Side-chain changes in a nanobody designed against the toxin RelE

The target was RelE, the toxin of a bacterial addiction module, and the sequence used may represent a single domain. The site comprised a helical surface and the adjoining beta strands, where hydrophobic side chains lay among several lysines.

Target sequence: MIWKIKFTQHAEKQFSKLDKNIQKKILAYLKEMASKSNPRSKGKALSHNMKGLWRFRFGDYRMVCQLIDKELIVLVLKVGHRKNIYH

Starting nanobody (VHH) sequence: EVQLQASGGGLVQAGGSLRLSCAASGRTSRLHGSAWFRQAPGKEREFVTAIQWLLDDTSYTDSVKGRFTISRDNAKNTVYLEMNSLKPEDTAVYYCATSRKLYVVFGDDEEFLEYWGQGTQVTVSS

This is the structural model for those sequences.
């Protein structure tokens, strides 16, 4: 089963501020992740106030995602540089 | 807002070819991809093909693979559909669509396509 990768409006806004080369690399990373049967394999489960969410990393960049198994959707909630992701 | 104009349809004999165009105007910045759908009389609109602009990835429904090619011209804000080896079952109104919403795999989910053209009729006679 192939997962679909979708962005919230908030995450799309964050994504649009990234350098274009970084945008392409992040999308390529997410496309490869979506093609795997286990998208969680490269991620880290978050805890406490972010329990149920997953963090993925690409270089200095981070993506915080909700994985919706019933719909096979990886929903990107936040994307940005590791120094700015939690603002 | 974005306006889409689809053109290039017509009547052609089976085995023939057509090139459809979809020109975008208005606020065309931050569009992330384009798709073609088609609707035959009495049937639901169905996905045909899409192109994701950042990755230059294309996808096609199985019935058109090897016969149809999607492409775009960035300078003209125009997307094309080259249709070869046309069959009577390709007869439909062809619609182009686009979106500012970001997808990694673009096109097959109508609910996320924000802007639609009015369509162009393709009729393939046997």
């Amino acid at each position: 089963m192939i997962w679909k990768i979708k962005f919230t409006q908030h995450a799309e806004k964050q994504f649009s501020k990234l350098d274009k080369n970084i945008q392409k690399k992040i999308l390529a990373y997410l496309k490869e992740m979506a093609s795997k049967s286990n998208p969680r394999s490269k991620g880290k489960a978050l805890s406490h106030n972010m329990k149920g969410l997953w963090r993925f990393r690409f270089g200095d960049y981070r993506m915080v995602c909700q994985l919706i198994d019933k719909e096979l959707i990886v929903l990107v909630l936040k994307v940005g540089h590791r120094k700015n992701i939690y603002h | 807002e974005v306006q889409l104009q689809a053109s290039g349809g017509g009547l052609v004999q089976a085995g023939g070819s057509l090139r459809l165009s979809c020109a975008a105007s208005g606020r065309t910045s931050r569009l992330h991809g384009s798709a073609w759908f088609r609707q035959a009389p009495g049937k639901e609109r169905e996905f045909v093909t899409a192109i994701q602009w950042l990755l230059d990835d294309t996808s096609y429904t199985d019935s058109v693979k090897g016969r149809f090619t999607i492409s775009r011209d960035n300078a003209k804000n125009t997307v094309y559909l080259e249709m070869n080896s046309l069959k009577p079952e390709d007869t439909a109104v062809y619609y182009c669509a686009t979106s500012r919403k970001l997808y990694v795999v673009f096109g097959d989910d109508e609910e996320f396509l924000e802007y639609w053209g009015q369509g162009t009729q393709v009729t393939v006679s046997s």

All structures and outcomes were computational predictions, and none was tested experimentally. Residues are numbered sequentially along each chain rather than by an antibody scheme, and belong to the nanobody unless assigned to the target. Each variant was compared with the parent, the best design up to that point.

The first variant was p.Arg30Asn/p.Leu102Val/p.Asp108Glu. Leu102 in CDR3 lay against target Phe7, Glu12, Phe15 and Leu27, while Arg30 in CDR1 grazed target Ser16 and Asp108 in CDR3 grazed target Lys4. The variant was predicted to bind better and became the parent. Val102 lost target Leu27 but kept the other contacts, including a backbone hydrogen bond to target Glu12. Glu108 settled against target Lys4, and Asn30 just reached target Lys20. The longer acidic side chain may have helped, although no change was tested separately.

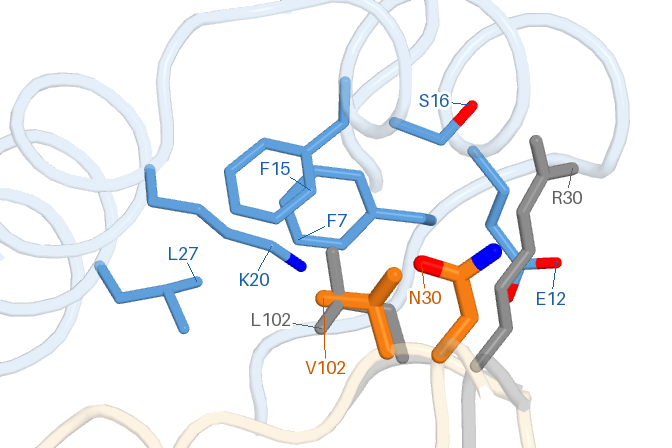
p.Leu102Val/p.Arg30Asn, with old side chains in gray, new ones in orange, and target Phe7, Glu12, Phe15, Ser16, Lys20 and Leu27 in blue. The close-ups each come from a single predicted structure, whose polar contacts are dashed; a bond that most other predictions lack is treated as absent in the text.

In p.Asp57Lys/p.Tyr103Leu/p.Val104Ile, the changes fell on a CDR2 aspartate salt-bridged to target Lys31, a CDR3 tyrosine brushing target Leu27, and a CDR3 valine against target Ile5 and Lys31. This variant came out far behind in the prediction and could not be placed reliably on the target. Turning a salt bridge into a pair of positive charges was one plausible cause.

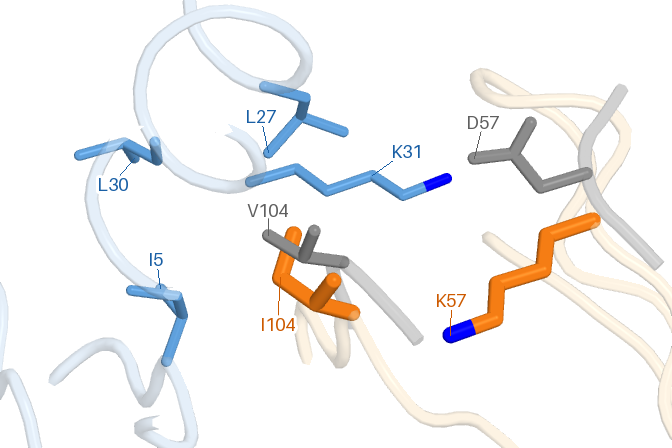
p.Val104Ile/p.Asp57Lys beside target Ile5, Leu27, Leu30 and Lys31.

The single change p.Val104Leu lengthened the side chain touching target Ile5 and Lys31. It was predicted to weaken binding greatly, and no dependable complex emerged. The loop as arranged in this parent may have lacked room for leucine.

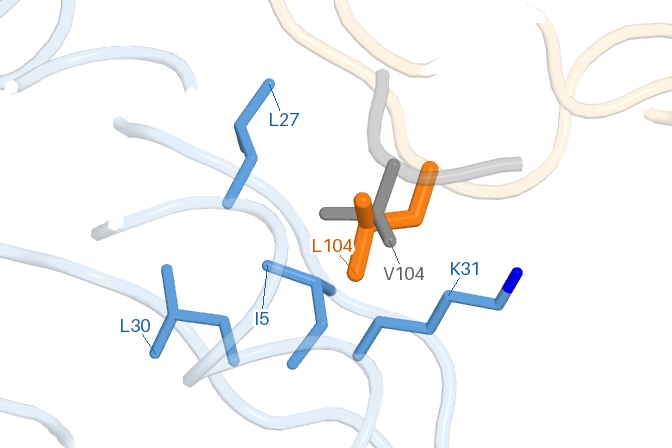
p.Val104Leu with target Ile5, Leu27, Leu30 and Lys31.

Variant p.Tyr103Met/p.Val104Arg/p.Asp109Glu altered the same tyrosine and valine, along with Asp109 in CDR3, which formed a salt bridge with target Lys6. It was predicted to bind much worse, with no well-defined binding mode. Arginine would probably be ill suited to a position between hydrophobic target Ile5 and positive target Lys31, though the other changes may have contributed.

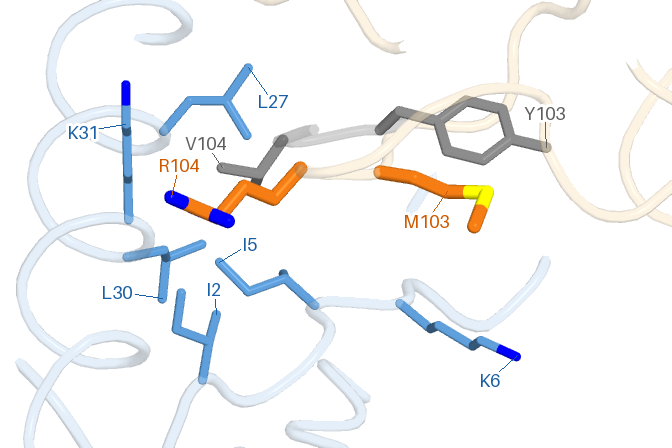
p.Val104Arg/p.Tyr103Met near target Ile2, Ile5, Lys6, Leu27, Leu30 and Lys31.

The change p.Phe106Leu replaced a CDR3 ring that had no consistent contact with the target. Predicted binding was sharply diminished, and the nanobody's placement became uncertain. The parent's contacts did not explain this result.

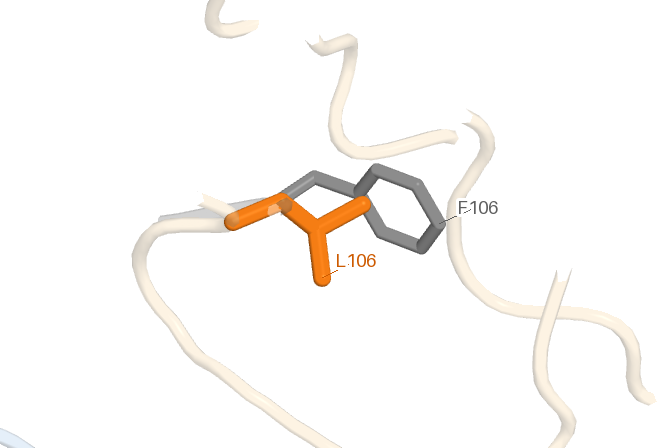
p.Phe106Leu, with no target residue near enough to be drawn.

Variant p.Leu55Gly/p.Asp109Gly put glycine in place of Leu55, which rested in CDR2 against target Lys24, Leu27 and Ala28, and of the aspartate paired with target Lys6. It fell far behind in the prediction, which gave no trustworthy complex. Lost hydrophobic contact, a lost charge pair and looser loops could each have played a part.

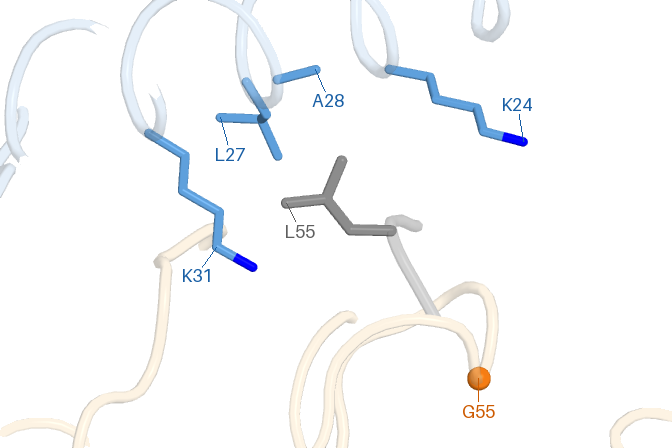
p.Leu55Gly, laid onto the parent's pose, with target Lys24, Leu27, Ala28 and Lys31.

In p.His32Tyr/p.Val105Gly, the CDR1 histidine had only grazed target Phe15, and the CDR3 valine had no regular partner. The pair was predicted to strengthen binding and was carried forward. Tyr32 lay against target Phe15 and Gln23 and hydrogen-bonded to the latter, while Gly105 made a backbone hydrogen bond to target Lys4. Leu54, Leu55 and Val102 gained contact with target Phe15, Lys31 and Leu27, respectively, whereas Glu108 left target Lys4 and Asp109 lost its salt bridge. Tyrosine's longer reach and glycine's backbone freedom may together have seated the loops more closely.

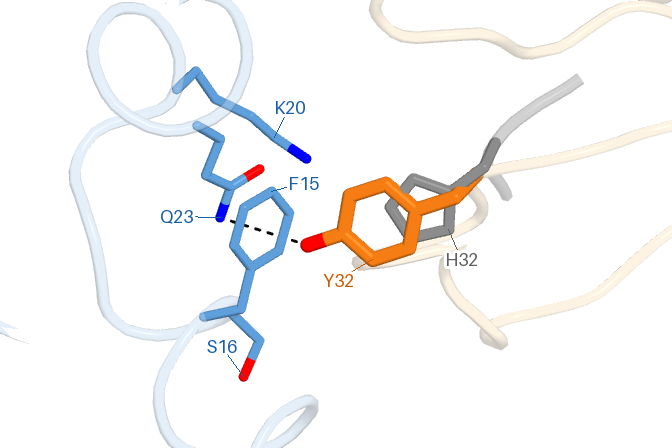
p.His32Tyr among target Phe15, Ser16, Lys20 and Gln23.

Next came p.Leu55Asp/p.Phe106Met. In the new parent, Leu55 touched target Leu27, Ala28 and Lys31, and Phe106 now covered target Lys4, Ile5, Lys6 and Ile73 on the strands. The variant was predicted to bind far worse and had no reliable docked position. Burying a carboxylate against hydrophobic residues was probably costly, and methionine lacked the ring's broad face.

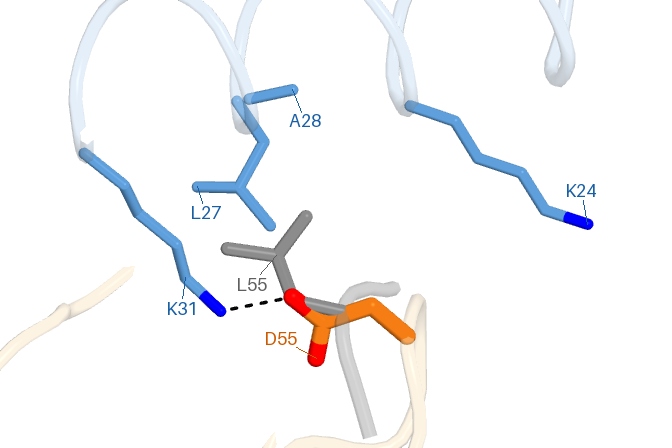
p.Leu55Asp facing target Lys24, Leu27, Ala28 and Lys31.

The change p.Gln52Asn shortened a CDR2 amide in marginal contact with target Leu27. It was predicted to weaken binding and was not kept. Asn52 made the same marginal contact, so the interface offered no clear explanation.

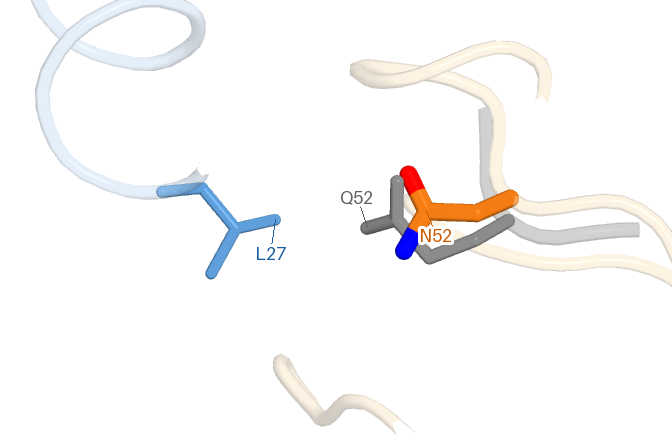
p.Gln52Asn next to target Leu27.

Variant p.Leu54Val/p.Tyr103Phe/p.Phe112Leu changed a CDR2 leucine lying against target Phe15, Gln23 and Leu27, and two CDR3 rings that both touched target Lys6. The prediction put it far behind, without a credible complex. Smaller side chains may have loosened the fit on both the helical surface and the strand.

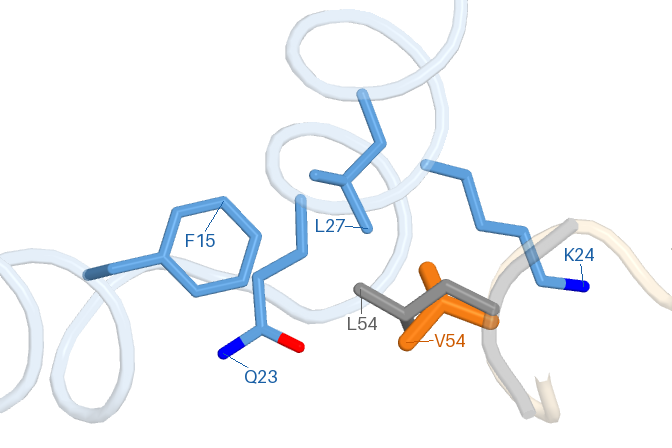
p.Leu54Val with target Phe15, Gln23, Lys24 and Leu27.

With p.Leu55Ser, a small polar residue replaced the leucine against target Leu27, Ala28 and Lys31. This change alone was predicted to diminish binding severely, leaving the bound arrangement unresolved. Consistent with the glycine and aspartate variants, it suggested that this patch of helix needed hydrophobic cover.

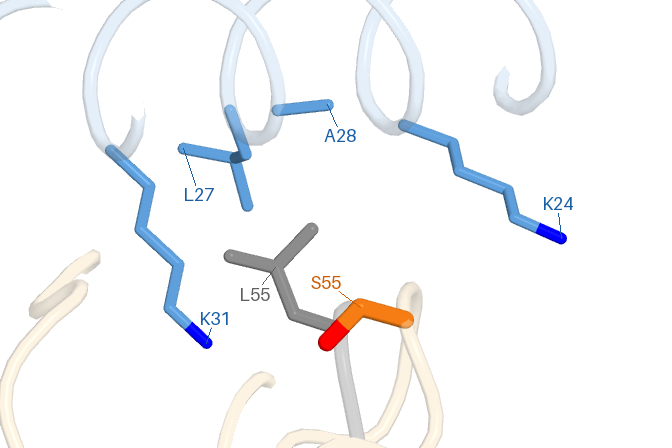
p.Leu55Ser beside target Lys24, Leu27, Ala28 and Lys31.

Variant p.Leu55Phe/p.Asp57Glu/p.Val104Phe enlarged three residues around target Lys31. Val104 also touched target Ile5 and Leu27, and its backbone hydrogen-bonded to that of target Ile5. Binding was predicted to be much weaker, and no orientation was well supported. Two added rings may have crowded this region, even though hydrophobicity and charge were preserved.

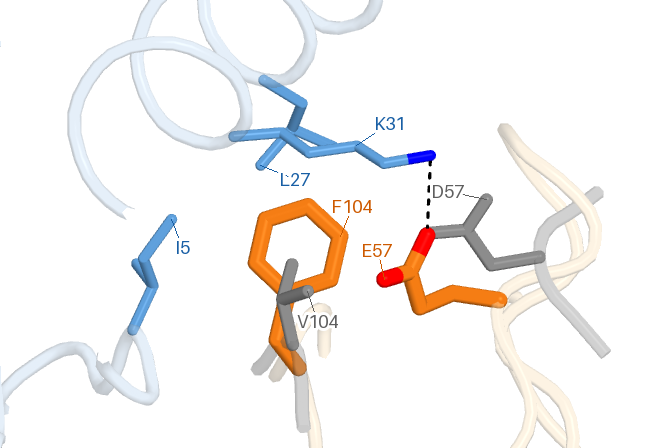
p.Val104Phe/p.Asp57Glu near target Ile5, Leu27 and Lys31.

In p.Tyr32Ile/p.Arg100Gln/p.Val102Tyr, Tyr32 had engaged target Phe15 and Gln23, while Arg100 in CDR3 had no lasting contact. Val102 had paired its backbone with target Phe7 and also touched target Glu12, Phe15 and Leu27. The variant was predicted to bind far worse and could not be positioned with confidence. Isoleucine could not supply the hydrogen bond to target Gln23, and tyrosine was possibly too large for position 102.

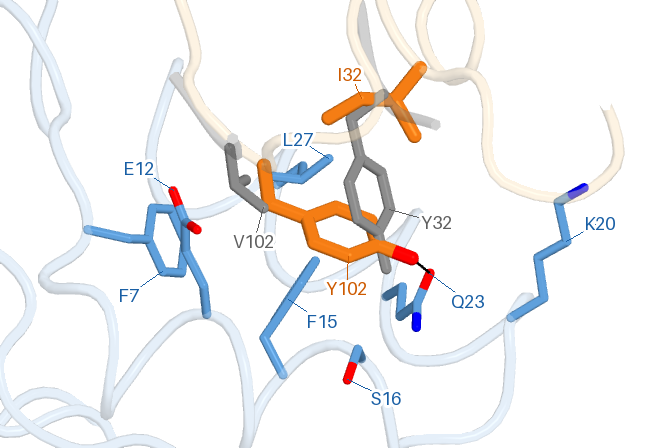
p.Val102Tyr/p.Tyr32Ile among target Phe7, Glu12, Phe15, Gln23 and Leu27.

The change p.Val104Leu was then made in the current parent, where the valine touched target Ile5, Leu27 and Lys31. Here it was predicted to boost binding and was retained. Leu104 kept those contacts and the backbone bond to target Ile5. Gln52 settled against target Leu27, while Asp57 lost its close packing with target Lys31. The extra carbon may have filled the site better. Because the two parents given this change differed only by p.His32Tyr/p.Val105Gly, that pair apparently reversed its effect, perhaps by reshaping CDR3.

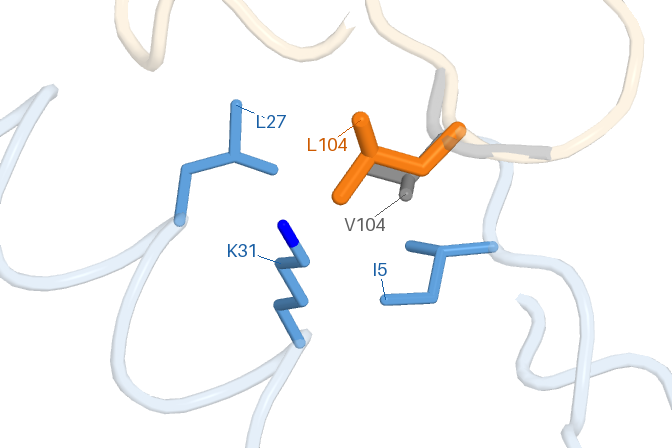
p.Val104Leu alongside target Ile5, Leu27 and Lys31.

Variant p.Asn30Met/p.Val102Met/p.Tyr103Phe replaced the asparagine now against target Ser16, the valine among target Phe7, Glu12, Phe15 and Leu27, and the tyrosine on target Lys6. It came out far behind in the prediction. Met30 had no stable partner, Phe103 merely brushed target Ile5, and Gln52 drew back from target Leu27. Met102 kept its hydrogen bond to target Glu12 but lost the packing there and the backbone pairing with target Phe7. These losses probably added up.

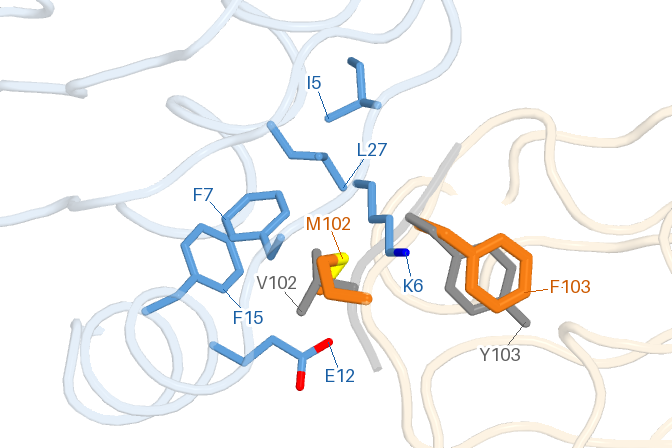
p.Val102Met/p.Tyr103Phe with target Ile5, Lys6, Phe7, Glu12, Phe15 and Leu27.

On its own, p.Leu54Val shortened the side chain touching target Phe15, Gln23 and Leu27. It was predicted to weaken binding greatly. Val54 nevertheless kept those partners and added target Lys24, and Asp57 regained its packing with target Lys31, although Gln52 lost its hold on target Leu27. The contacts did not account for so large an effect, but valine may have filled the space less snugly.

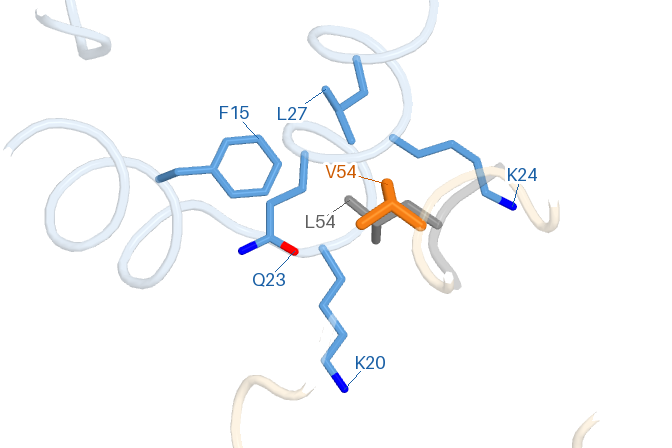
p.Leu54Val facing target Phe15, Lys20, Gln23, Lys24 and Leu27.

Variant p.Leu104Ile/p.Gly107Glu/p.Glu110Pro changed the leucine against target Ile5, Leu27 and Lys31, and two CDR3 residues without consistent target contacts. It came out ahead in the prediction and became the parent. Ile104 preserved the leucine's contacts and backbone bond, and neither Glu107 nor Pro110 acquired a steady partner. Leu55 no longer rested against target Lys31, nor Val102 against target Glu12. The gain was not evident from the contacts, though replacing a glycine and adding a proline may have stiffened the loop favorably.

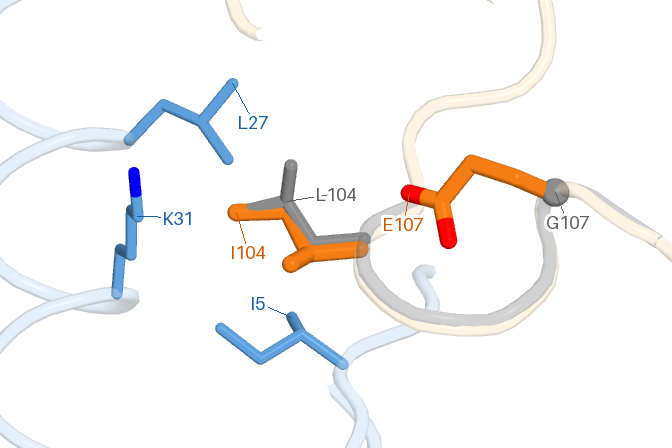
p.Leu104Ile/p.Gly107Glu, shown with target Ile5, Leu27 and Lys31.

In p.Leu54Val/p.Phe106Leu, Leu54 had spanned target Phe15, Lys20, Gln23, Lys24 and Leu27, and Phe106 had covered target Lys4, Ile5, Lys6 and Ile73. The pair was predicted to diminish binding sharply. Val54 lost target Phe15 and Lys20, Leu106 lost target Ile5 and Ile73, and Tyr32 ceased to lie against target Gln23. New contacts of Leu55 with target Lys24 and Val102 with target Glu12 apparently did not offset the reduced hydrophobic cover. Each change had also fared badly alone in an earlier parent.

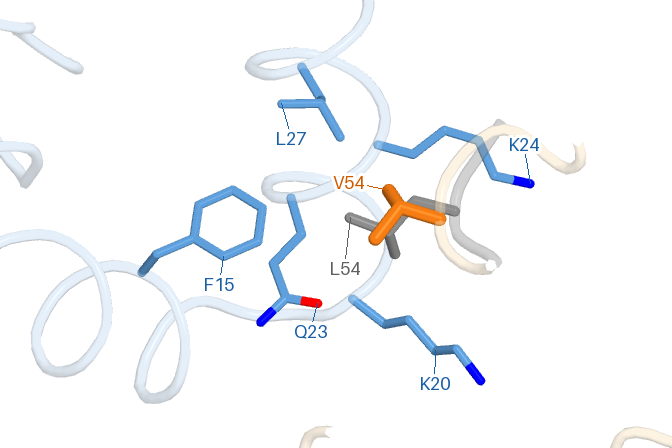
p.Leu54Val among target Phe15, Lys20, Gln23, Lys24 and Leu27.

Variant p.Tyr32Ser/p.Val102Leu/p.Phe106Asp altered the tyrosine on target Phe15 and Gln23, the valine on target Phe7, Phe15 and Leu27, and the ring over the target strands. It was predicted to bind much worse and was discarded. Ser32 had no steady contact, and Leu102 lost target Leu27 and the backbone pairing with target Phe7. Asp106 formed salt bridges with target Lys4 and Lys6 but gave up target Ile5 and Ile73. Asn30, Leu54 and Lys101 also lost target Ser16, Lys20 and Glu12, respectively. The new charge pairs seemingly could not compensate.

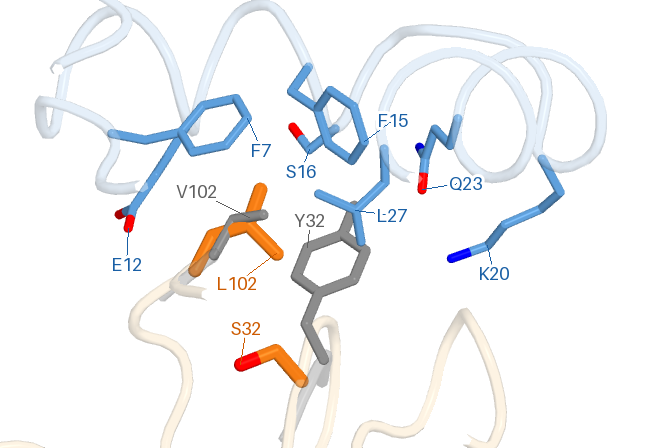
p.Val102Leu/p.Tyr32Ser near target Phe7, Glu12, Phe15, Gln23 and Leu27.

The best design overall came from p.Leu104Ile/p.Gly107Glu/p.Glu110Pro and was predicted to bind far better than the starting nanobody, with a confidently modelled interface. Relative to the start, it carried p.Arg30Asn/p.His32Tyr/p.Leu102Val/p.Val104Ile/p.Val105Gly/p.Gly107Glu/p.Asp108Glu/p.Glu110Pro.

Final sequence: EVQLQASGGGLVQAGGSLRLSCAASGRTSNLYGSAWFRQAPGKEREFVTAIQWLLDDTSYTDSVKGRFTISRDNAKNTVYLEMNSLKPEDTAVYYCATSRKVYIGFEEDPEFLEYWGQGTQVTVSS

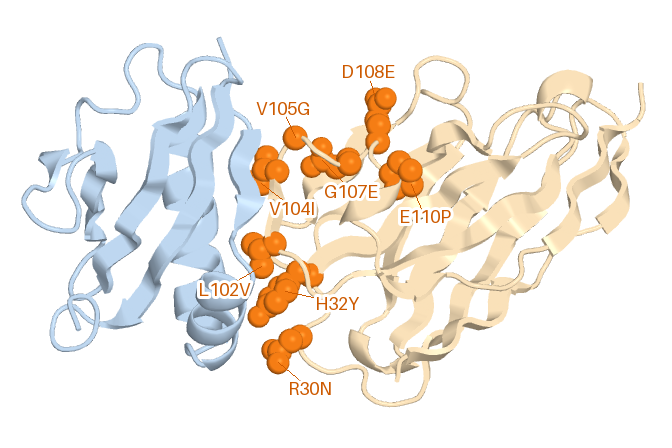
The final complex, with the target in pale blue, the nanobody in pale orange, and side chains differing from the start as orange spheres.

Along the target strand, the predictions favored a CDR3 that paired its backbone with target Phe7 and Ile5 through positions 102 and 104. Compact valine suited position 102, and leucine or isoleucine suited 104 once Tyr32 and Gly105 were present. Phe106 supplied a broad ring over target Ile5 and Ile73, while Tyr103 and Phe112 lay against target Lys6. On the target helices, the predictions favored leucines at 54 and 55 around target Leu27, tyrosine at 32 reaching target Phe15 and Gln23, glutamine over asparagine at 52, and aspartate at 57 opposite target Lys31. Single changes argued against shortening Leu54, making Leu55 small and polar, or removing the ring at 106. With less certainty, combined changes argued against bulky residues at 102, aromatic ones at 55 or 104, and positive charge near target Lys31.